The target is a bacterial UBC core domain-containing protein.

Target sequence: MSLLPSADRRYLAGRGLEYREVTDGAQRGVILTGFRLPSAKYQVDAASILILLPSGYPDVAPDMFYALPWLQLVPAQRYPKAADQPVQFEGHRWQRWSRHNTSWRPGVDGLSTMLKRVEQALLEAA

Starting minibinder sequence: SKMSEEEKEKLRKKIEEQIEKIIKNPKNEELHDEFLRLAVKANQSSAEVALEIFRKYGSDPALIEDVNIHQAAVEAVKKGMSIDEAVKYGRKQ

Computed backbone of the complex, before any changes:
């Protein structure tokens, strides 16, 4: 049984994004695989991006996103601000990207909204 | 301190050969340990070589954990650990 609303599945398919729906105990989420990163900004060119789905999603917003492997800024070789804490998921320690978002519109927002926020955070990180 | 371009190319090729071994046998921990020792040595000698390797190969499923271990091992070496100890330390993180 899918964890995602139909609109989210259509969005991911329309963008041609590779993903899988995942669970680990009570935590449920989606992992985007081979997610392309901003050119020359990080020590890798692609990563897995985990978005955990809160109870009540899509009416309740996902809060943070998580990267595997952990992403370091280049040439500094350090983690971005607010991206230096772990979360355990699916047998791995994922890099938590703590980003604040105070607006979410039930019935409108979903993974399209969240992925734009992920992309902006990856682009703007310092 | 700095490696010649010829020395960088030899190191790059050596690391790439080790990665090919890992891809053929991804669960063999000894292959990963040798890769990690080479990558940590590369980072000490030429951060450019280490970066090129991870940009090309670091998203491969067989190497995802190695990227994280390498990051921790590099920091441990900076604090005075030998490379062998730093790789072991990095695996625990």
């Amino acid at each position: 049984m899918s964890l995602l609303p139909s609109a989210d599945r259509r969005y991911l398919a329309g963008r041609g994004l590779e993903y899988r729906e995942v669970t680990d105990g009570a935590q449920r989420g989606v992992i985007l695989t081979g997610f392309r990163l901003p050119s020359a900004k990080y020590q890798v060119d692609a990563a897995s991006i985990l978005i955990l789905l809160p109870s009540g999603y899509p009416d309740v917003a996902p809060d943070m996103f998580y990267a595997l492997p952990w992403l370091q800024l280049v040439p500094a070789q350090r983690y971005p601000k607010a991206a230096d804490q772990p979360v355990q998921f699916e047998g791995h320690r994922w890099q938590r990207w703590s980003r604040h978002n105070t607006s979410w519109r039930p019935g409108v927002d979903g993974l399209s909204t969240m992925l734009k926020r992920v992309e902006q955070a990856l682009l703007e990180a310092a | 301190s700095k490696m010649s371009e010829e020395e960088k190319e030899k190191l790059r090729k050596k690391i790439e050969e080790q990665i090919e071994k890992i891809i053929k046998n991804p669960k063999n921990e000894e292959l990963h340990d040798e890769f990690l020792r080479l990558a940590v040595k590369a980072n000490q000698s030429s951060a450019e070589v280490a970066l090129e390797i991870f940009r090309k190969y670091g998203s491969d499923p067989a190497l995802i954990e190695d990227v994280n271990i390498h990051q921790a091992a590099v920091e441990a070496v900076k604090k005075g650990m030998s490379i062998d100890e730093a790789v072991k330390y990095g695996r625990k993180q």

All structures and effects described here were computed, with each design judged at its predicted interface, and none was measured.

The first variant carried N68D, in helix 4 of the binder. Asn68 lay against the target's Pro69 and Trp70 and hydrogen bonded to the Trp70 backbone. Predicted binding was much weaker, and the variant could not be placed on the target with confidence. Aspartate has nearly the shape of asparagine but is charged and cannot donate a hydrogen bond, probably a poor match for a site lined by backbone and largely nonpolar rings.

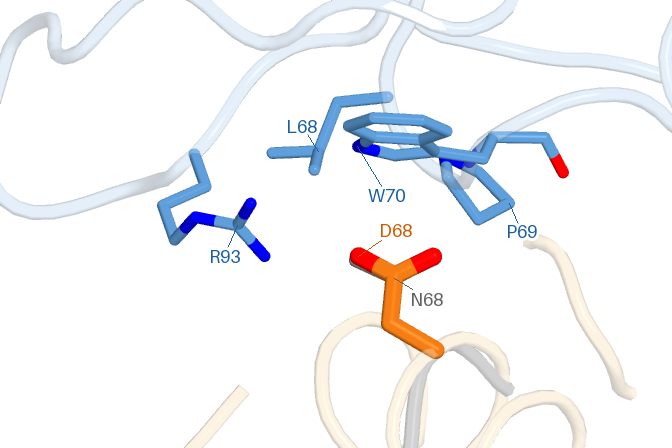
N68D laid onto the earlier design's pose, with the old side chain in gray, the new one in orange, and the target's Leu68, Pro69, Trp70 and Arg93 in blue. These views use one predicted model apiece and draw its polar contacts as dashes; the text goes by what most predictions agree on, which may be fewer bonds.

The starting design next received N43K, in helix 2, where Asn43 formed a hydrogen bond with the target's Gln77. The modelled interaction was essentially unchanged. Lysine bonded to Gln77 as well, suggesting that a longer, charged side chain is acceptable here if it supplies a polar partner. With no gain, the mutation was not kept.

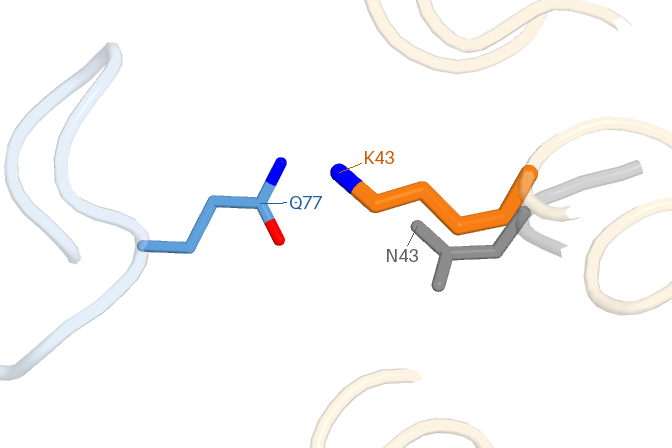
N43K beside the target's Gln77.

E65D shortened a side chain in binder helix 4. Glu65 both rested against the target's His92 and hydrogen bonded to it. This variant underperformed in silico and had no reliable binding pose. Aspartate keeps the charge but is shorter by a methylene group, so its carboxylate may have struggled to reach the histidine.

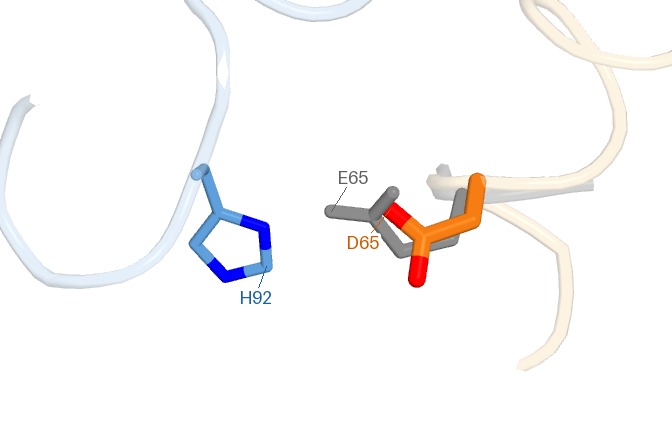
E65D with the target's His92.

G58A added a methyl group in the binder loop between helices 3 and 4, where Gly58 only grazed the target's Val44 and Pro69. The predicted effect was strongly negative, and the complex became uncertain. Glycine fits tight spaces and adopts backbone angles that other residues resist, and either property could have mattered in this turn.

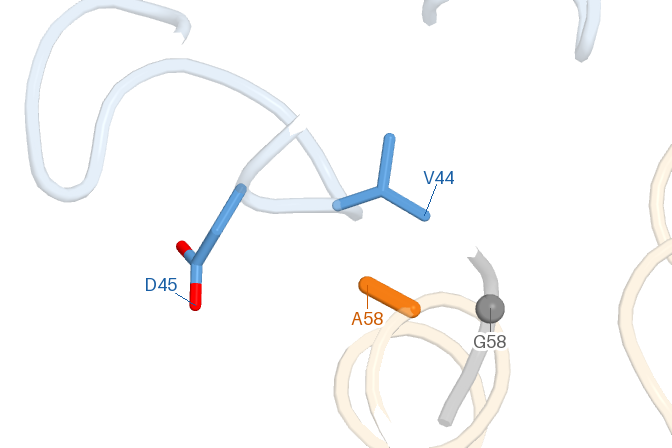
G58A near the target's Val44 and Asp45.

I64L/E65Y changed adjacent residues in helix 4. Ile64 nestled against the target's Leu68 and Pro69, while Glu65 engaged the target's His92. Predicted binding fell sharply, with no dependable pose. Leucine branches differently from isoleucine and may have fitted the nonpolar patch less well, and tyrosine replaced a carboxylate with a bulky ring. Because the mutations came together, their shares of the loss are unknown.

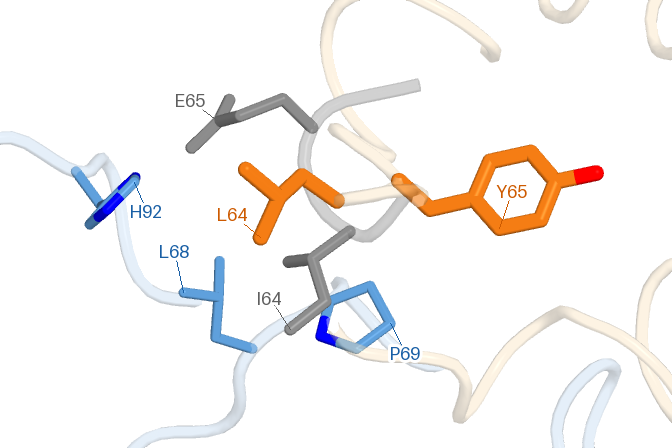
I64L/E65Y laid onto the earlier design's pose, with the target's Leu68, Pro69 and His92.

In helix 3, L51K replaced a leucine that leaned on the target's Gln43. The modelled interaction became far weaker, and no trustworthy arrangement of the two chains emerged. Although glutamine ends in a polar group, its methylenes offer a nonpolar surface. Lysine probably covered that surface less well while bringing a charge into a sheltered spot.

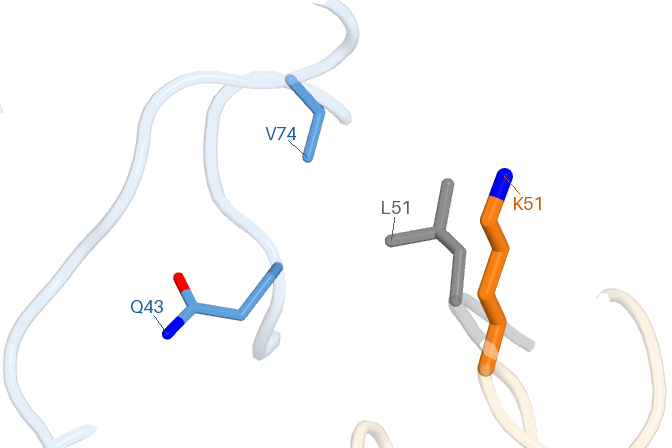
L51K with the target's Gln43 and Val74.

L51V put a smaller nonpolar residue in place of the same leucine, again opposite the target's Gln43. It underperformed the starting design by a wide margin in silico, and its placement was also unreliable. Valine is shorter and less favorable in a helix. Together, the two substitutions suggest that this position needs leucine's size and shape as well as its hydrophobicity.

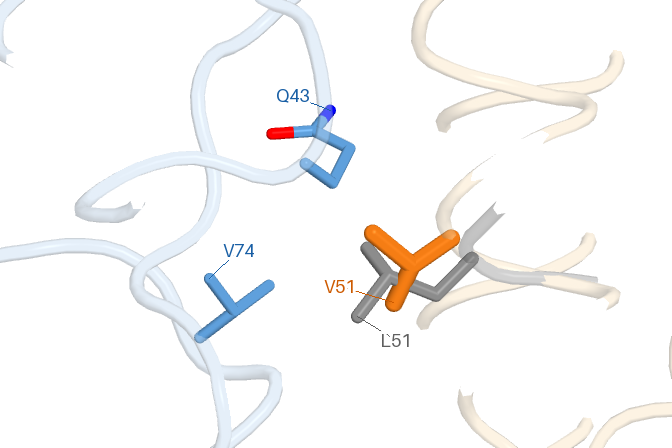
L51V with the target's Gln43 and Val74.

N68I returned to the binder asparagine that touched the target's Pro69 and Trp70 and bonded to the Trp70 backbone. Predicted binding was weaker, and the pose was again in doubt. Isoleucine might seem suited to these rings, but its bulky, wholly nonpolar side chain may sit poorly beside the target's polar backbone.

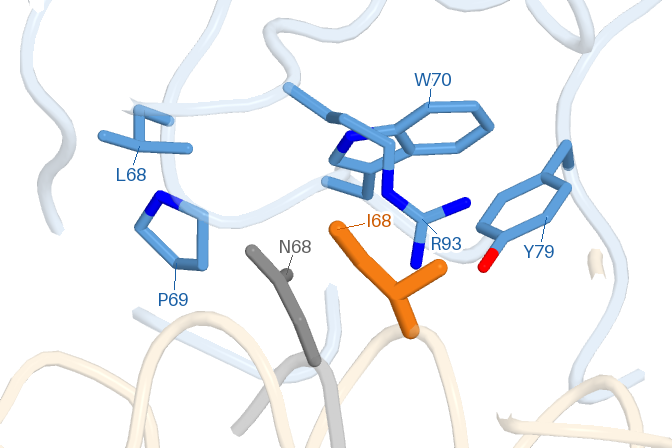
N68I among the target's Leu68, Pro69, Trp70, Tyr79 and Arg93.

Q93R altered the binder's last residue, a glutamine joined to the target's Arg93 by a hydrogen bond involving backbone. The predicted effect was positive, and this variant became the best design so far. The backbone bond persisted, and the new arginine lay close to the target's Arg93. Like charges would ordinarily repel, so the contacts do not explain the gain.

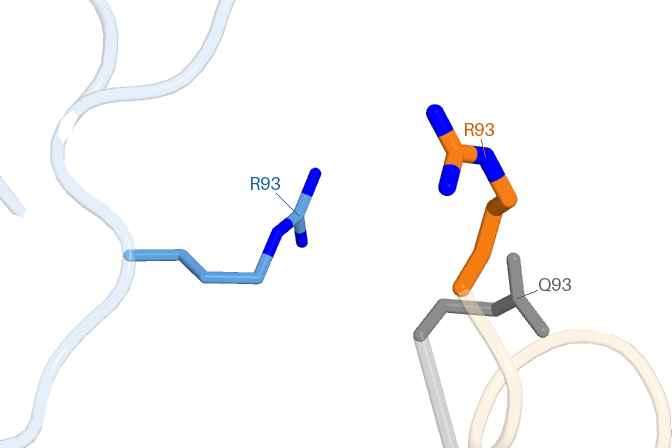
Q93R on the binder, beside the target's Arg93.

With Q93R in place, H70Y enlarged a helix 4 residue, His70, that only brushed the target's Gln43. The modelled interaction weakened greatly, leaving no well-defined pose. The larger tyrosine ring may have crowded the target or neighboring binder residues. A position that makes little contact does not necessarily have room to spare.

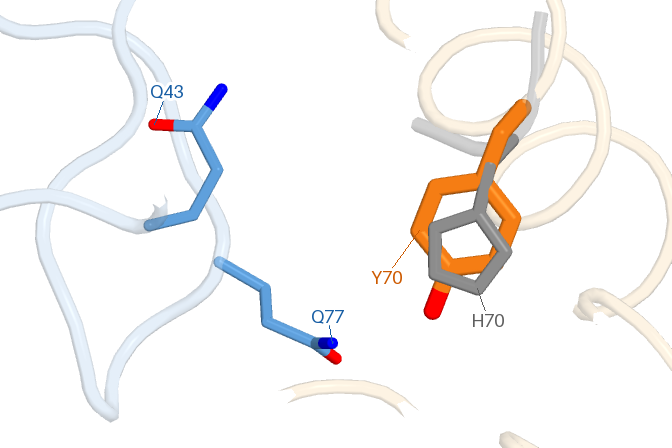
H70Y near the target's Gln43 and Gln77.

N68T/Q71N changed two residues about a turn apart in helix 4. Asn68 still contacted the target's Pro69 and Trp70, including the Trp70 backbone. The binder's Gln71 hydrogen bonded to the target's Gln43, Tyr79 and Trp70 backbone, and lay against Trp70, Gln72 and Tyr79. The pair outperformed the best design so far in silico, and both mutations were carried forward. Thr68 only skimmed the target's Trp70 and Tyr79, while Asn71 retained the bonds to Gln43 and Tyr79 and the contact with Gln72. The bonds to the Trp70 backbone were gone, so they were evidently dispensable in this combination. Compact, neutral polar residues may have let the helix settle more comfortably, though neither mutation can be credited alone.

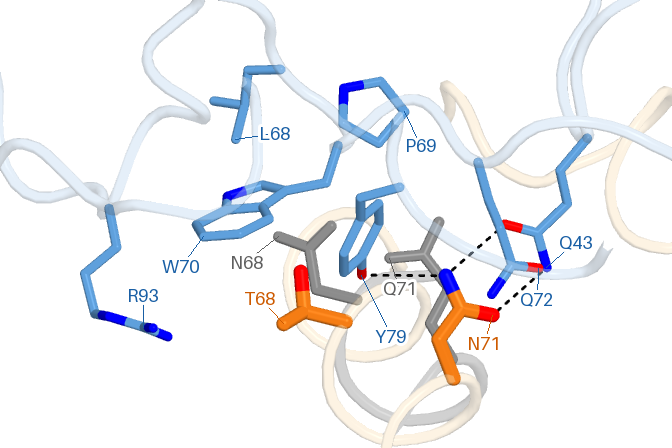
N68T/Q71N with the target's Gln43, Leu68, Pro69, Trp70, Gln72, Tyr79 and Arg93.

E52Q removed a negative charge from helix 3, at a glutamate with no consistent contact with the target. Predicted binding was stronger, and E52Q joined the best design so far. Gln52 made no lasting contact either, so any explanation is indirect. One possibility is reduced long-range repulsion from the target's Asp45, which lay against the binder's nearby Arg55.

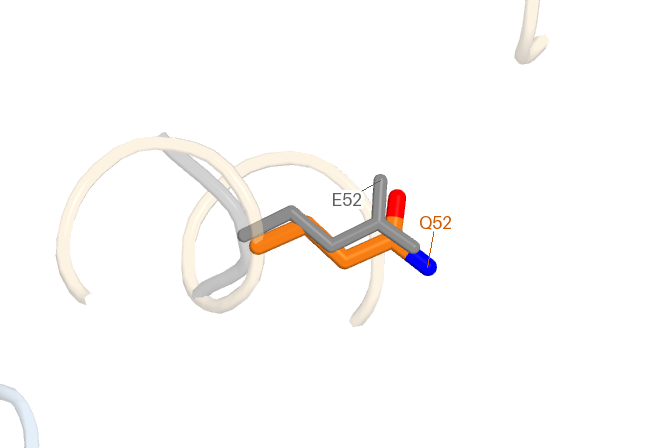
E52Q, with no target residue close enough to be drawn.

F35Y/R93Q added a hydroxyl group to Phe35 in helix 2 and restored the binder's original terminal glutamine. Phe35 had no regular contact with the target, and the binder's Arg93 had its backbone bond to the target's Arg93. The predicted effect was large and negative. Tyr35 remained out of steady contact and Gln93 kept the backbone bond. Elsewhere, the binder's Thr68 settled against the target's Trp70, and Asn71 lost its bond to the target's Gln43. These shifts suggest a change in how the helices sat, but this variant alone could not show which mutation caused it.

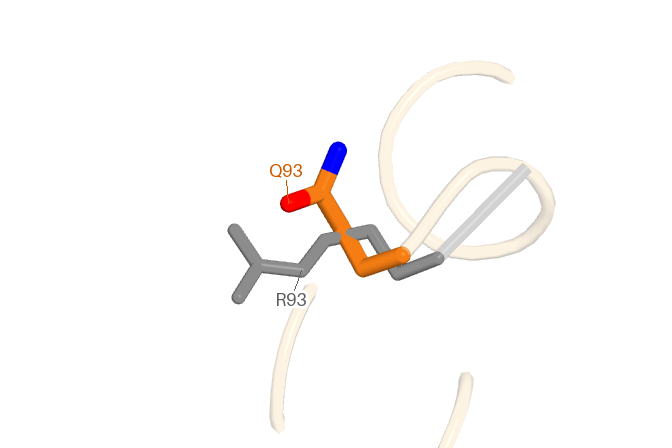
The R93Q mutation of F35Y/R93Q, with no target residue close enough to be drawn.

N43A/H70Q replaced the binder's Asn43, which bonded to the target's Gln77, and His70, which lightly touched the target's Gln43. The modelled interaction was much weaker. Neither new residue held a contact with the target. The binder's Phe54 lost its contact with the target's Gln43 while Val67 gained one, and Thr68 now lay against the target's Trp70 and bonded to its backbone. Losing the Gln77 bond is a plausible cause, although H70Q may have contributed.

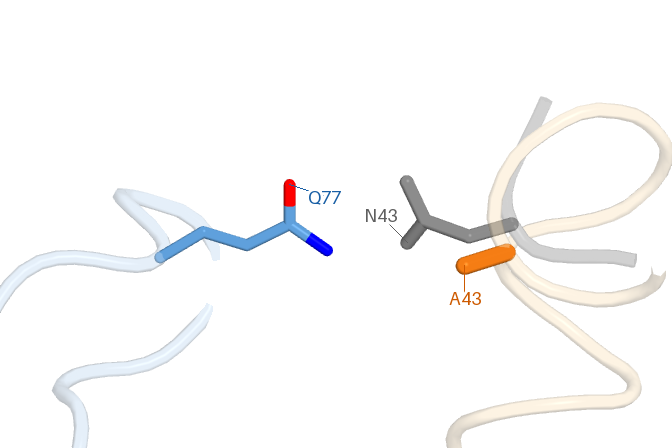
The N43A mutation of N43A/H70Q, with the target's Gln77.

N43F changed only the binder asparagine that bonded to the target's Gln77. In silico, it greatly underperformed the best design so far. Phe43 rested against Gln77 but could not hydrogen bond to it. Once more, the binder's Val67 met the target's Gln43, and Thr68 gained contact and a backbone bond with the target's Trp70, without making up the loss. Since lysine had preserved both the bond and the predicted binding, position 43 appears to need a polar partner for Gln77.

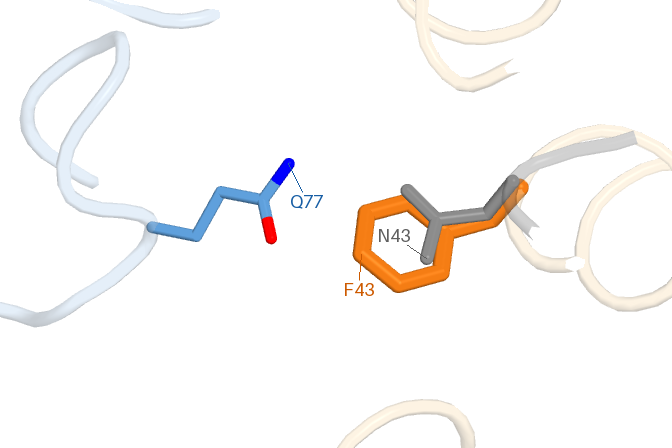
N43F beside the target's Gln77.

R93Q was then made on its own, at the binder arginine that shared a backbone hydrogen bond with the target's Arg93. Predicted binding stayed about level, and the best design so far retained its arginine. Glutamine preserved the bond, as expected if the binder's main chain makes it. The earlier advantage of arginine was therefore not apparent in this background. The result also points to F35Y as the likely source of the loss in F35Y/R93Q, perhaps because its hydroxyl disturbed packing within the binder.

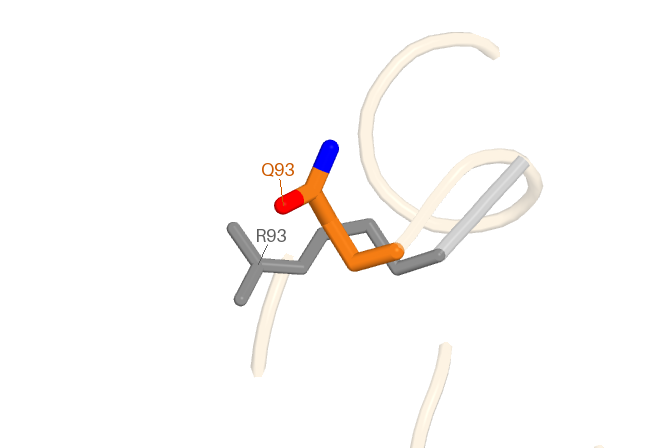
R93Q, with no target residue close enough to be drawn.

A39L enlarged a helix 2 alanine that had no sustained contact with the target. The modelled interaction got weaker. Leu39 made no sustained contact either, but the binder's Lys78 lost a hydrogen bond to the target's Gln77. The added bulk may have nudged neighboring helices and displaced that lysine.

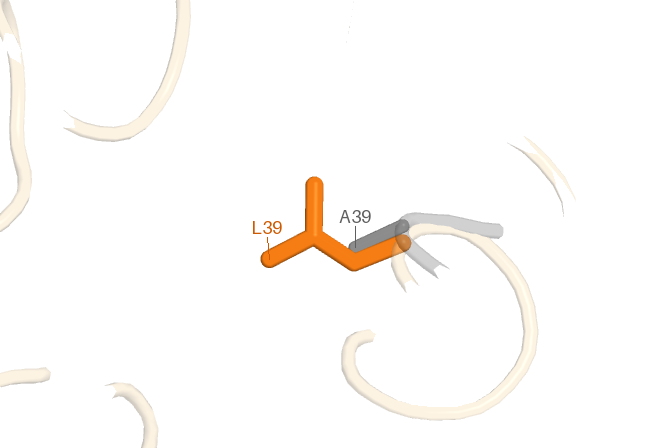
A39L, with no target residue close enough to be drawn.

M3L exchanged one nonpolar residue for another in the binder's N-terminal loop, where Met3 made no stable contact with the target. The predicted effect was neutral, and the mutation was not adopted. Leu3 likewise had no stable contact, consistent with a conservative change outside the interface.

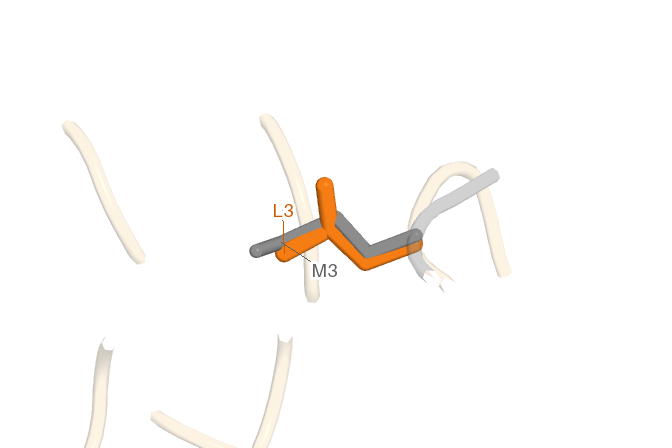
M3L, with no target residue close enough to be drawn.

The best design overall combined E52Q, N68T, Q71N and Q93R. Its predicted binding was far stronger than that of the starting design, and its interface was modelled with confidence.

Final sequence: SKMSEEEKEKLRKKIEEQIEKIIKNPKNEELHDEFLRLAVKANQSSAEVALQIFRKYGSDPALIEDVTIHNAAVEAVKKGMSIDEAVKYGRKR

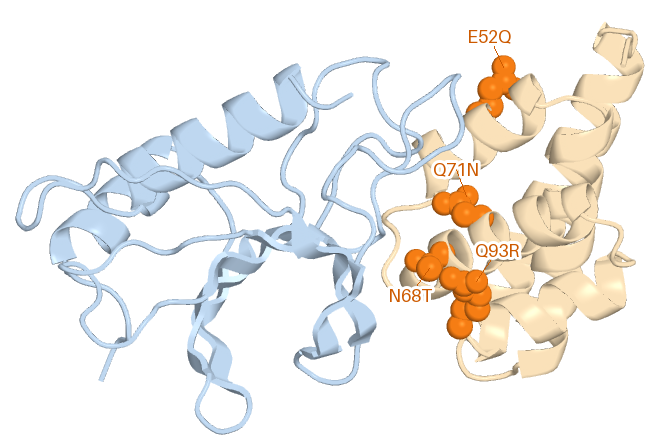
The final complex, with the target in pale blue, the binder in pale orange, and the side chains that differ from the start as orange spheres.

Against this target, the predictions favor closely fitted nonpolar contacts accompanied by well-placed hydrogen bonds, mainly from binder helices 3 and 4. The binder's Leu51 and Phe54 covered the target's Gln43, Ile64 met the target's Leu68 and Pro69, and Val67 also lay on Pro69. The binder's Arg55 gripped the target loop from Ala40 to Asp45, bonding to the Ala40 and Tyr42 backbone and forming a salt bridge with Asp45, while Ser59 bonded to the target's Ala46 backbone. Of these binder residues, only Leu51 was varied alone, and it tolerated neither lysine nor valine.

Among the polar positions, the predictions favor a hydrogen-bonding side chain at binder position 43 for the target's Gln77, supported by Lys78, and glutamate at 65 to reach the target's His92. They favor the compact pair Thr68 and Asn71, with the asparagine linking the target's Gln43 and Tyr79, and neutral glutamine over glutamate at 52. At binder position 93, either arginine or glutamine maintained the backbone bond to the target's Arg93.

The predictions disfavor aspartate or isoleucine at binder position 68, a shorter acid at 65 and nonpolar residues at 43. They also argue against enlarging the binder's Gly58, His70, Ala39 and probably Phe35, which had little or no contact with the target yet seemed to leave little room for a bigger side chain.